Antibody substitutions against a heavy-metal-associated domain protein

The target is a heavy-metal-associated domain-containing protein from Anaerotruncus: MSRESAYFIVRNLDGKHDLKELKQKLDTLRGVSSVSVNTQNHLVSVDYDSSGVTYDRIEHRLNRLGYEIAADASNIQTQ

The starting antibody Fv, numbered sequentially along its heavy (H:) and light (L:) chains, is: VH: QVQLQQSGAELMKPGASVKISCKATGYTFINSYIAWVKQRPGHGLEWIGEIKIVSGKTNYNEKFKGKATFTADTSSNTAYMQLSSLTSEDSAVYYCARRGVFPSPLDYWGQGTTLTVSS VL: DIQMTQTTSSLSASLGDRVTISCRASQDIEEVLNWYQQKPDGTVKLLIYYASKLQSGVPSRFSGSGSGTDYSLTISNLEQEDIATYFCQQRALPPFTFGGGTKLEIK

Modelled complex:
Amino acid sequence: MSRESAYFIVRNLDGKHDLKELKQKLDTLRGVSSVSVNTQNHLVSVDYDSSGVTYDRIEHRLNRLGYEIAADASNIQTQ
Amino acid sequence: QVQLQQSGAELMKPGASVKISCKATGYTFINSYIAWVKQRPGHGLEWIGEIKIVSGKTNYNEKFKGKATFTADTSSNTAYMQLSSLTSEDSAVYYCARRGVFPSPLDYWGQGTTLTVSS
Amino acid sequence: DIQMTQTTSSLSASLGDRVTISCRASQDIEEVLNWYQQKPDGTVKLLIYYASKLQSGVPSRFSGSGSGTDYSLTISNLEQEDIATYFCQQRALPPFTFGGGTKLEIK
């Protein structure tokens, strides 16, 4: 099992509605284990098993739900 | 400008090993993946696998496990693929390609490296 | 593994034509599909990602469509520089497989 995390900076997050919708819609992807939303930081965090679902599929699902991804924080190296 | 420069053509004997390099310029290398792709006439394109540069974590196509090994050197912005126990089936053009993190398709490709394995 | 099929291996068309290249997946890939162009000299470029999104710098005469298992790349107003082989690739489930390619030639 290949545990991974993806961190998306998403425009137009609206708080309570977005958390419920994102959890419901992303949890249908086999391999997603948790979803969290931080509206203050515009952050959607997804933990997943990369053997069951891909980063690309998660990213596209966000696009299909109408979320505009501005950046990806998953690979940012701290200096 | 993003550029991936691959090492030159190789002529090898069966049973040997070869290491193909892919030097990245024009972007922040550590914030990406490098994918490797094999092209043989009559067999199209095959995804060999990918390496996440920041962590060194690899994802291999099962068909190429034990054949291909990926490494990266962040000090020289260079990714490597080693092919072991060469056979004539390994004769192909090999590409490296950048997989961006957002969006994640293979958006920039190297020029290709021709490997010929002759008995 | 997900098999990607491009049933047309070679296509011949005239300048100015509209051509459509098909790609079929062996199972639903939810539009997680890319199109690549390989020129005769071997250089490869990304054209389309997520089935329909145009990569920056690619002429607008290229477009992509499809859903589920059936996808297509359309080139309108065909130009000489469009002589190439076109590949689809799915990234819905590893291994990330390619179609067999469609070679486009100008009559």
């Amino acid at each position: 099992m290949s545990r991974e995390s993806a961190y998306f900076i998403v425009r137009n997050l609206d708080g309570k509605h977005d958390l419920k919708e994102l959890k419901q819609k992303l949890d249908t992807l086999r391999g997603v284990s948790s979803v969290s939303v931080n509206t203050q930081n515009h952050l959607v965090s997804v933990d997943y098993d990369s053997s069951g679902v891909t980063y690309d599929r998660i990213e596209h699902r966000l696009n299909r739900l109408g979320y505009e991804i501005a950046a990806d924080a998953s690979n940012i190296q701290t200096q | 400008q993003v550029q991936l420069q691959q090492s030159g053509a190789e002529l090898m004997k069966p049973g040997a090993s070869v290491k193909i390099s892919c030097k990245a310029t024009g972007y922040t290398f550590i914030n990406s993946y490098i994918a490797w792709v094999k092209q043989r006439p009559g067999h199209g394109l095959e995804w060999i696998g990918e390496i996440k540069i920041v962590s060194g974590k690899t994802n291999y196509n099962e068909k190429f496990k034990g054949k291909a090994t990926f490494t990266a050197d962040t000090s020289s912005n260079t990714a490597y693929m080693q092919l072991s126990s060469l056979t004539s089936e390994d004769s192909a053009v090999y590409y490296c390609a950048r997989r961006g993190v957002f969006p994640s398709p293979l958006d920039y490709w190297g020029q290709g490296t021709t490997l010929t394995v002759s008995s | 593994d997900i098999q990607m099929t491009q049933t047309t291996s070679s296509l011949s068309a005239s300048l100015g034509d509209r051509v459509t290249i098909s790609c079929r997946a062996s199972q639903d890939i939810e539009e997680v599909l890319n199109w690549y162009q390989q020129k005769p000299d071997g250089t490869v470029k990304l054209l389309i990602y997520y089935a329909s999104k145009l990569q920056s710098g690619v002429p607008s005469r290229f477009s992509g469509s499809g859903s589920g298992t059936d996808y297509s790349l359309t080139i309108s107003n065909l130009e000489q520089e469009d002589i190439a082989t076109y590949f689809c690739q799915q990234r819905a489930l590893p291994p990330f497989t390619f179609g067999g390619g469609t070679k486009l030639e100008i009559k």

All structures here are computed, and each change in binding reflects a model's assessment of the variant's interface rather than a measurement.

What happens with R to G at position L:91, in CDR-L3? The variant is predicted to bind worse than the starting design, which remains the reference. L:R91 lies against the target's D56 and forms a salt bridge with it, while its backbone hydrogen-bonds to the target's T54. Glycine cannot supply the charge pair, a likely reason the variant has no reliable placement.

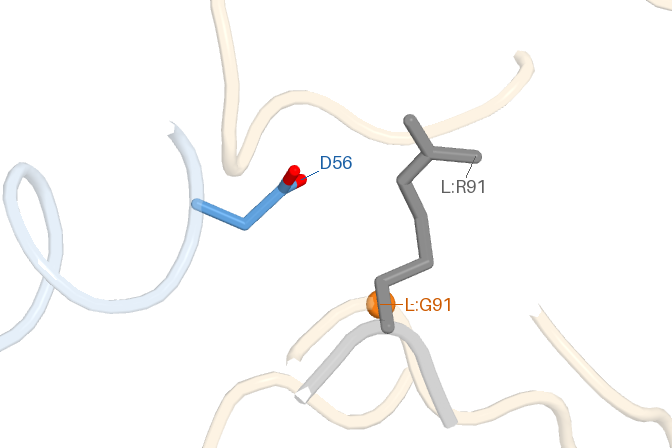
R to G at L:91 near the target's D56, overlaid on the reference pose, with the old side chain gray, the new one orange and target residues blue. In every panel, a dashed line is a polar contact in that particular model; a bond that most other predictions lack is treated as absent in the text.

How about P to Y at position H:103, in CDR-H3? This is expected to be a weaker binder, so the reference stands. The proline only grazes the target's E59, and the tyrosine variant cannot be placed with confidence. Proline may matter more for shaping the loop than for touching the target.

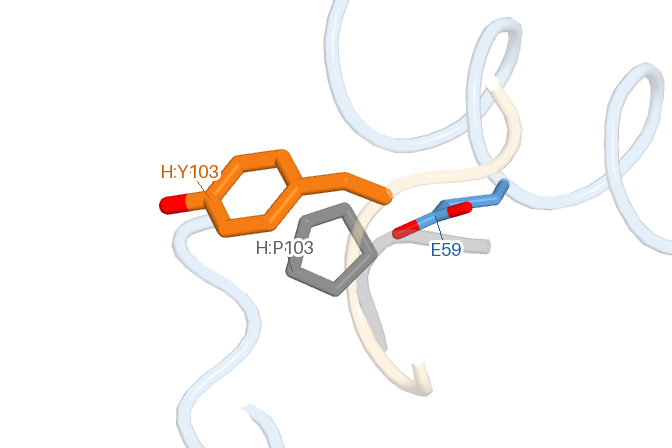
P to Y at H:103, with the target's E59.

What does R to H at position L:91 do? It is predicted to diminish binding and is dropped. The docking is uncertain, but histidine is shorter than arginine and mostly neutral, so it probably cannot replace the salt bridge to the target's D56.

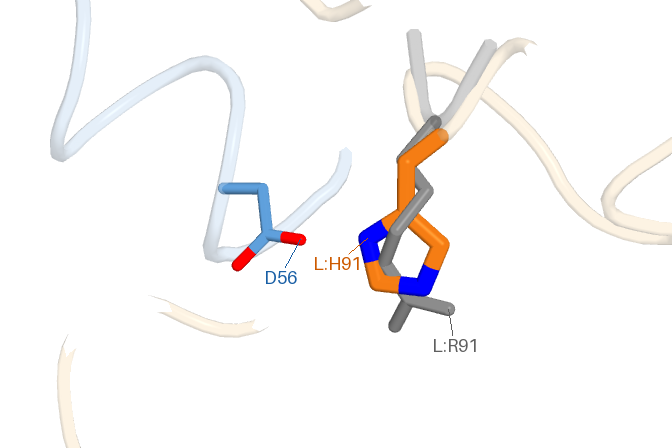
R to H at L:91, with the target's D56.

What follows from E to D at position L:30, in CDR-L1? The variant is predicted to bind better and becomes the reference. Glutamate pairs with R57 and R61 on the target's helix. Aspartate keeps those salt bridges, adds one to R64 and rests against R57, while neighboring L:E31 gains a hydrogen bond to the target's H60. The shorter acid seems to fit this basic patch more closely.

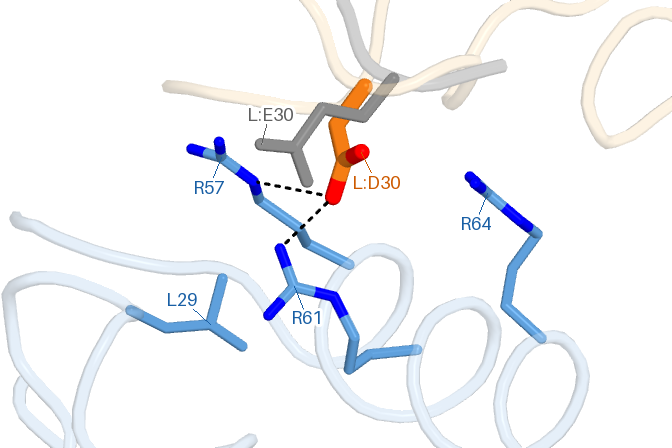
E to D at L:30, with the target's L29, R57, R61 and R64.

What if N to R at position H:31, V to L at H:101 and F to M at H:102 come together? A weaker binder is expected, and none is kept. In the reference, H:N31 of CDR-H1 hydrogen-bonds to the target's N75, H:V101 touches its D72, and H:F102 meets its E59 and I69. The variant's position is uncertain, and no single substitution can be blamed.

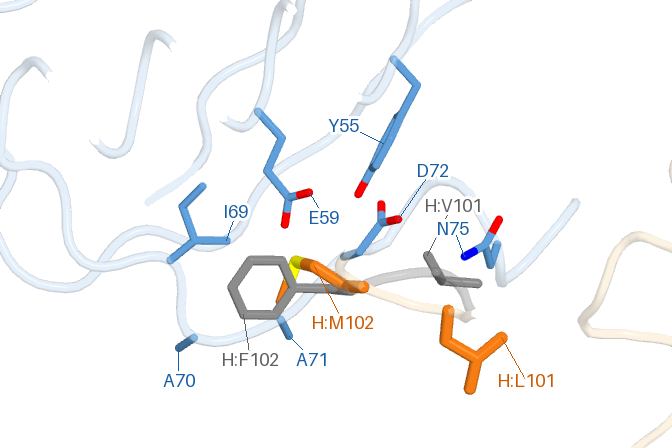
F to M at H:102 and V to L at H:101, with the target's Y55, E59, I69, A70, A71, D72 and N75.

How does F to V at position H:102 fare alone? It is predicted to boost binding, giving a new reference. Valine gives up phenylalanine's contact with the target's E59 but keeps I69 and adds F8, Y55 and D72. H:V101 also comes to rest on Y55. A compact, branched side chain may let CDR-H3 settle closer between the target's helix and strand.

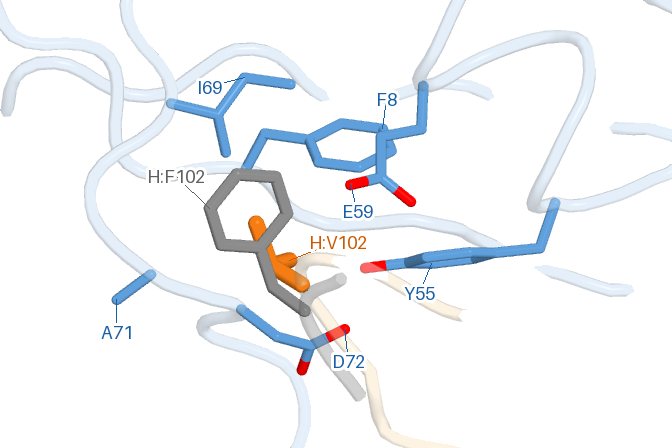
F to V at H:102, with the target's F8, Y55, E59, I69, A71 and D72.

And V to I at position H:54, in CDR-H2? Predicted binding is about the same, so valine stays. The longer isoleucine turns a glancing touch on the target's N75 into fuller contact, but extra hydrocarbon against a polar loop residue apparently offers little.

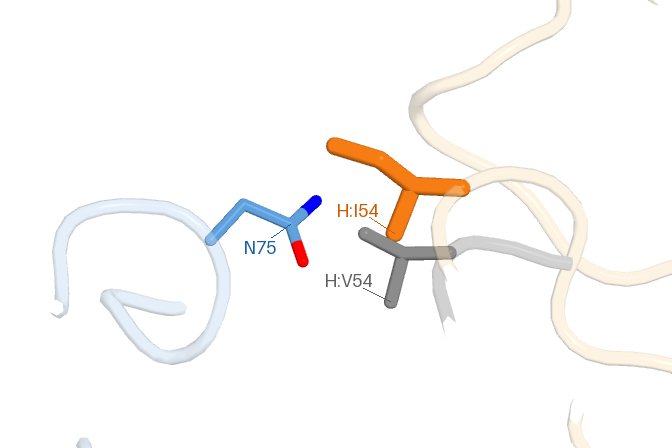
V to I at H:54, with the target's N75.

What comes of F to H at position L:96, in CDR-L3? The variant is expected to bind about as well, and the reference holds. Either ring lies against the target's T54, and with histidine the backbone of L:A92 gains a hydrogen bond to that residue. This spot seems to accept a polar ring as readily as a nonpolar one.

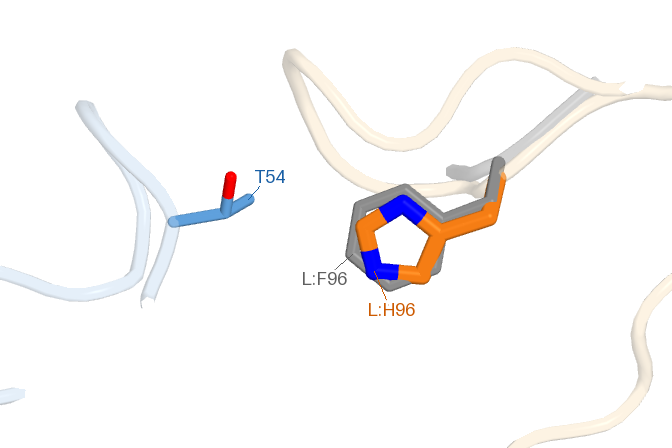
F to H at L:96, with the target's T54.

Now what about V to L at position L:32, in CDR-L1? It is predicted to bind worse and is set aside. Leucine keeps valine's contacts with the target's D56 and R57 and reaches H60, as does the side chain of L:E31. However, L:D30 loses its close fit against R57 and its salt bridge to R61. The added bulk may push that acid out of place.

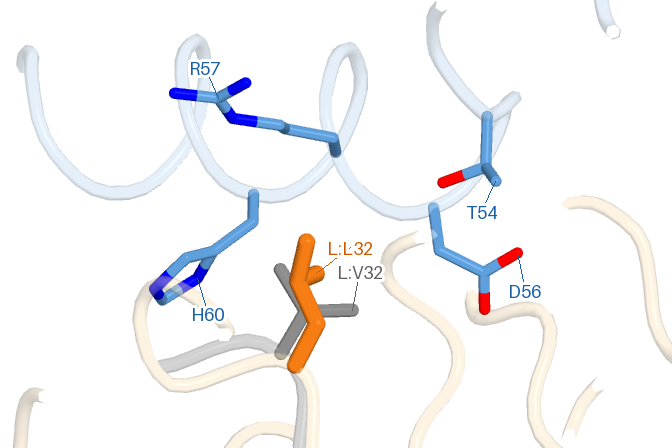
V to L at L:32, with the target's T54, D56, R57 and H60.

What results from combining V to L at position H:102, S to D at H:104 and R to M at L:91? The variant is expected to be a much weaker binder, and the reference is unchanged. No dependable arrangement emerges. Leucine enlarges a well-seated valine, aspartate puts negative charge where serine hydrogen-bonds to the target's acidic D56 and E59, and methionine removes a charge partner of D56. Each could hurt, but their shares cannot be separated.

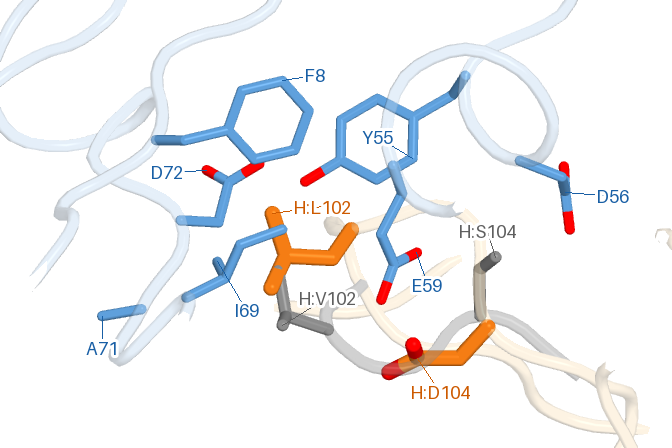
V to L at H:102 and S to D at H:104, overlaid on the reference pose, with the target's F8, Y55, D56, E59, I69, A71 and D72.

How do G to I at position H:100, V to I at H:101 and P to R at H:105 act together? This CDR-H3 variant is predicted to bind far better and becomes the reference. Positions H:100 and H:105 make no lasting target contact before or after. H:I101 keeps valine's contacts with the target's Y55 and D72, though not its backbone hydrogen bond to Y55.

Around them, the backbones of H:V102 and H:S104 gain hydrogen bonds to the target's E59, while the serine's side chain loses its own. L:E31 settles against the target's H60, and H:K57 loses close packing with its E4. A reshaped loop could explain the predicted gain, but no one substitution can take the credit.

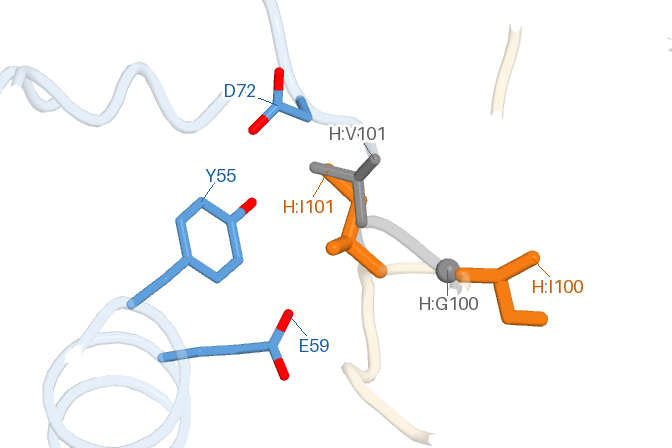
V to I at H:101 and G to I at H:100, with the target's Y55, E59 and D72.

What is the effect of K to R at position H:52, in CDR-H2? Little change in binding is predicted, and lysine is retained. Arginine extends lysine's hydrogen bonding from the target's N75 to S74 as well, while L:V32 loses contact with the target's H60. Either basic residue appears adequate beside this loop.

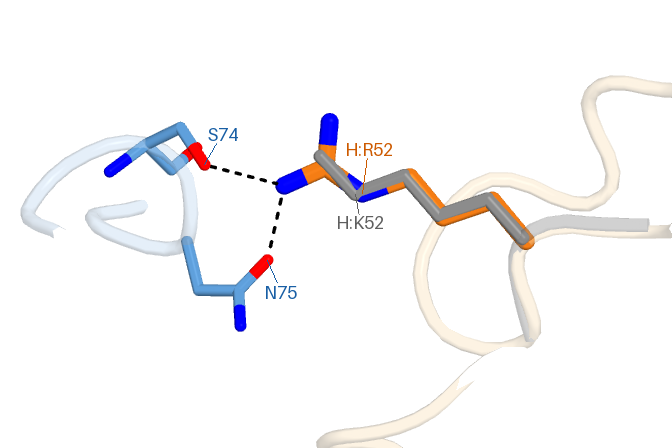
K to R at H:52, with the target's S74 and N75.

What about Q to E at position L:55, in CDR-L2? Expected binding stays roughly level, as does the choice of reference. Neither residue makes sustained contact with the target, so the new charge probably has nothing to pair with.

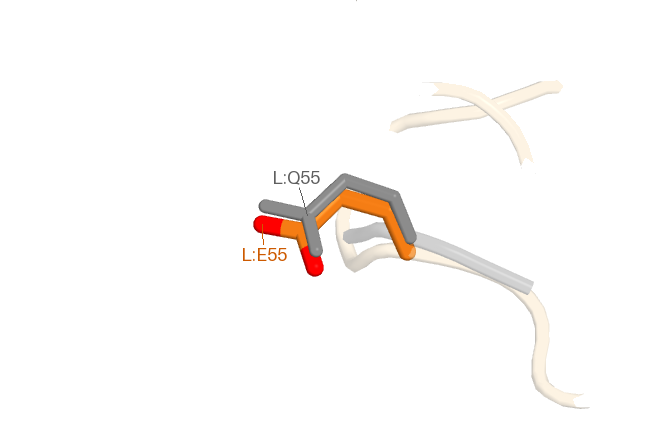
Q to E at L:55, with no target residue near enough to draw.

Where does I to T at position H:101 lead? The variant is predicted to bind similarly, so isoleucine remains. Threonine preserves the contacts with the target's Y55 and D72 and adds a hydrogen bond to D72, while H:S104 gains contact with Y55. Both residues branch near the backbone, and that shape may count for more than polarity.

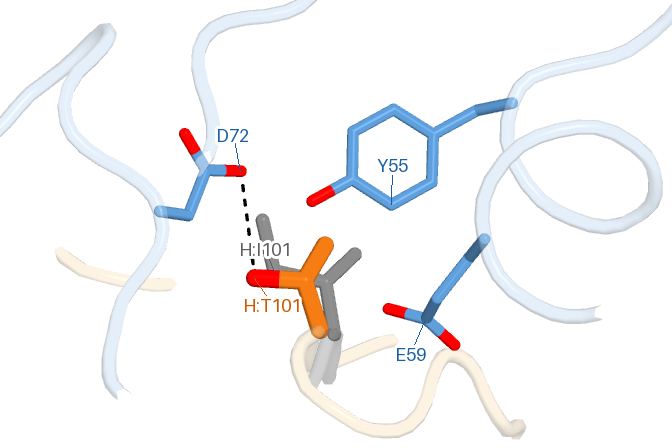
I to T at H:101, with the target's Y55, E59 and D72.

What happens with V to Q at position H:102, Y to H at L:50 and R to A at L:91? Together they are predicted to diminish binding sharply, and the reference stays. H:V102 had nestled against the target's I69, A71 and D72. L:Y50, in CDR-L2, had lain along its D56, E59 and H60, hydrogen-bonding to E59 and the backbone of D56. Alanine also removes the L:91 salt bridge. With the variant's placement unresolved, the individual costs are unknown.

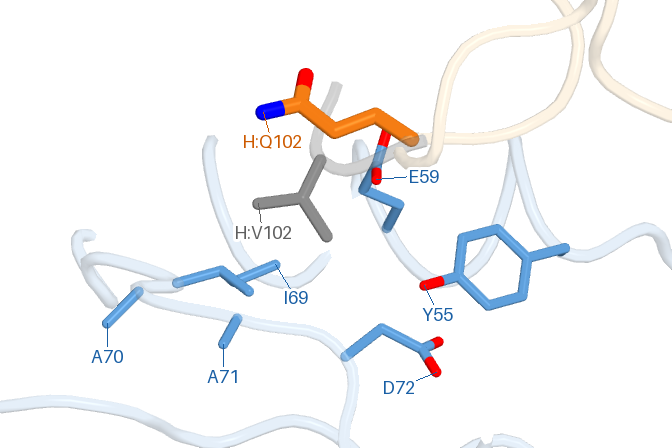
V to Q at H:102, overlaid on the reference pose, with the target's Y55, E59, I69, A70, A71 and D72.

The best design overall carries L:D30, H:I100, H:I101, H:V102 and H:R105. Its interface is confidently modelled, and it is predicted to bind far better than the start: VH: QVQLQQSGAELMKPGASVKISCKATGYTFINSYIAWVKQRPGHGLEWIGEIKIVSGKTNYNEKFKGKATFTADTSSNTAYMQLSSLTSEDSAVYYCARRIIVPSRLDYWGQGTTLTVSS VL: DIQMTQTTSSLSASLGDRVTISCRASQDIDEVLNWYQQKPDGTVKLLIYYASKLQSGVPSRFSGSGSGTDYSLTISNLEQEDIATYFCQQRALPPFTFGGGTKLEIK

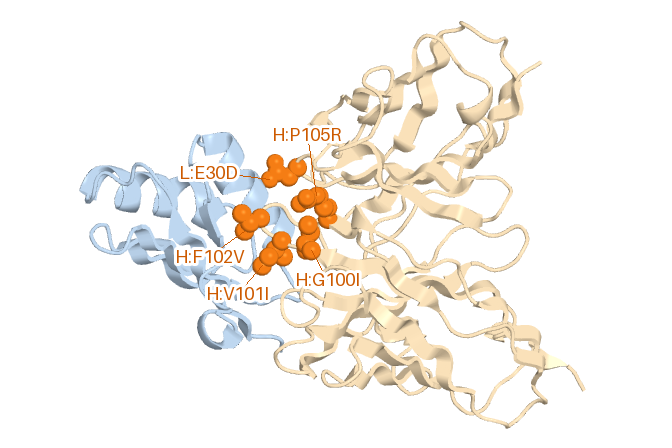
The final complex, with the target pale blue, the binder pale orange and side chains that differ from the start as orange spheres.

So what does this target want? The predictions favor matching charges along its helix. The acidic D56 takes L:R91 and H:R99, and every variant replacing L:R91 is predicted to bind worse. The basic R57, R61 and R64 suit a short acid at L:30, with L:E31 beside H60 and R64. L:V32 and L:Y50 cover the helix between these charge pairs.

Toward the target's strand, the predictions favor valine at H:102 and a branched residue such as isoleucine or threonine at H:101. H:I100 and H:R105 are supported only as a set with H:I101, in a loop whose backbone hydrogen-bonds to the target's E59. They argue against losing L:R91, enlarging L:V32 to leucine or putting tyrosine at H:103, and show little reward for extra contacts with the target's T54, S74 or N75.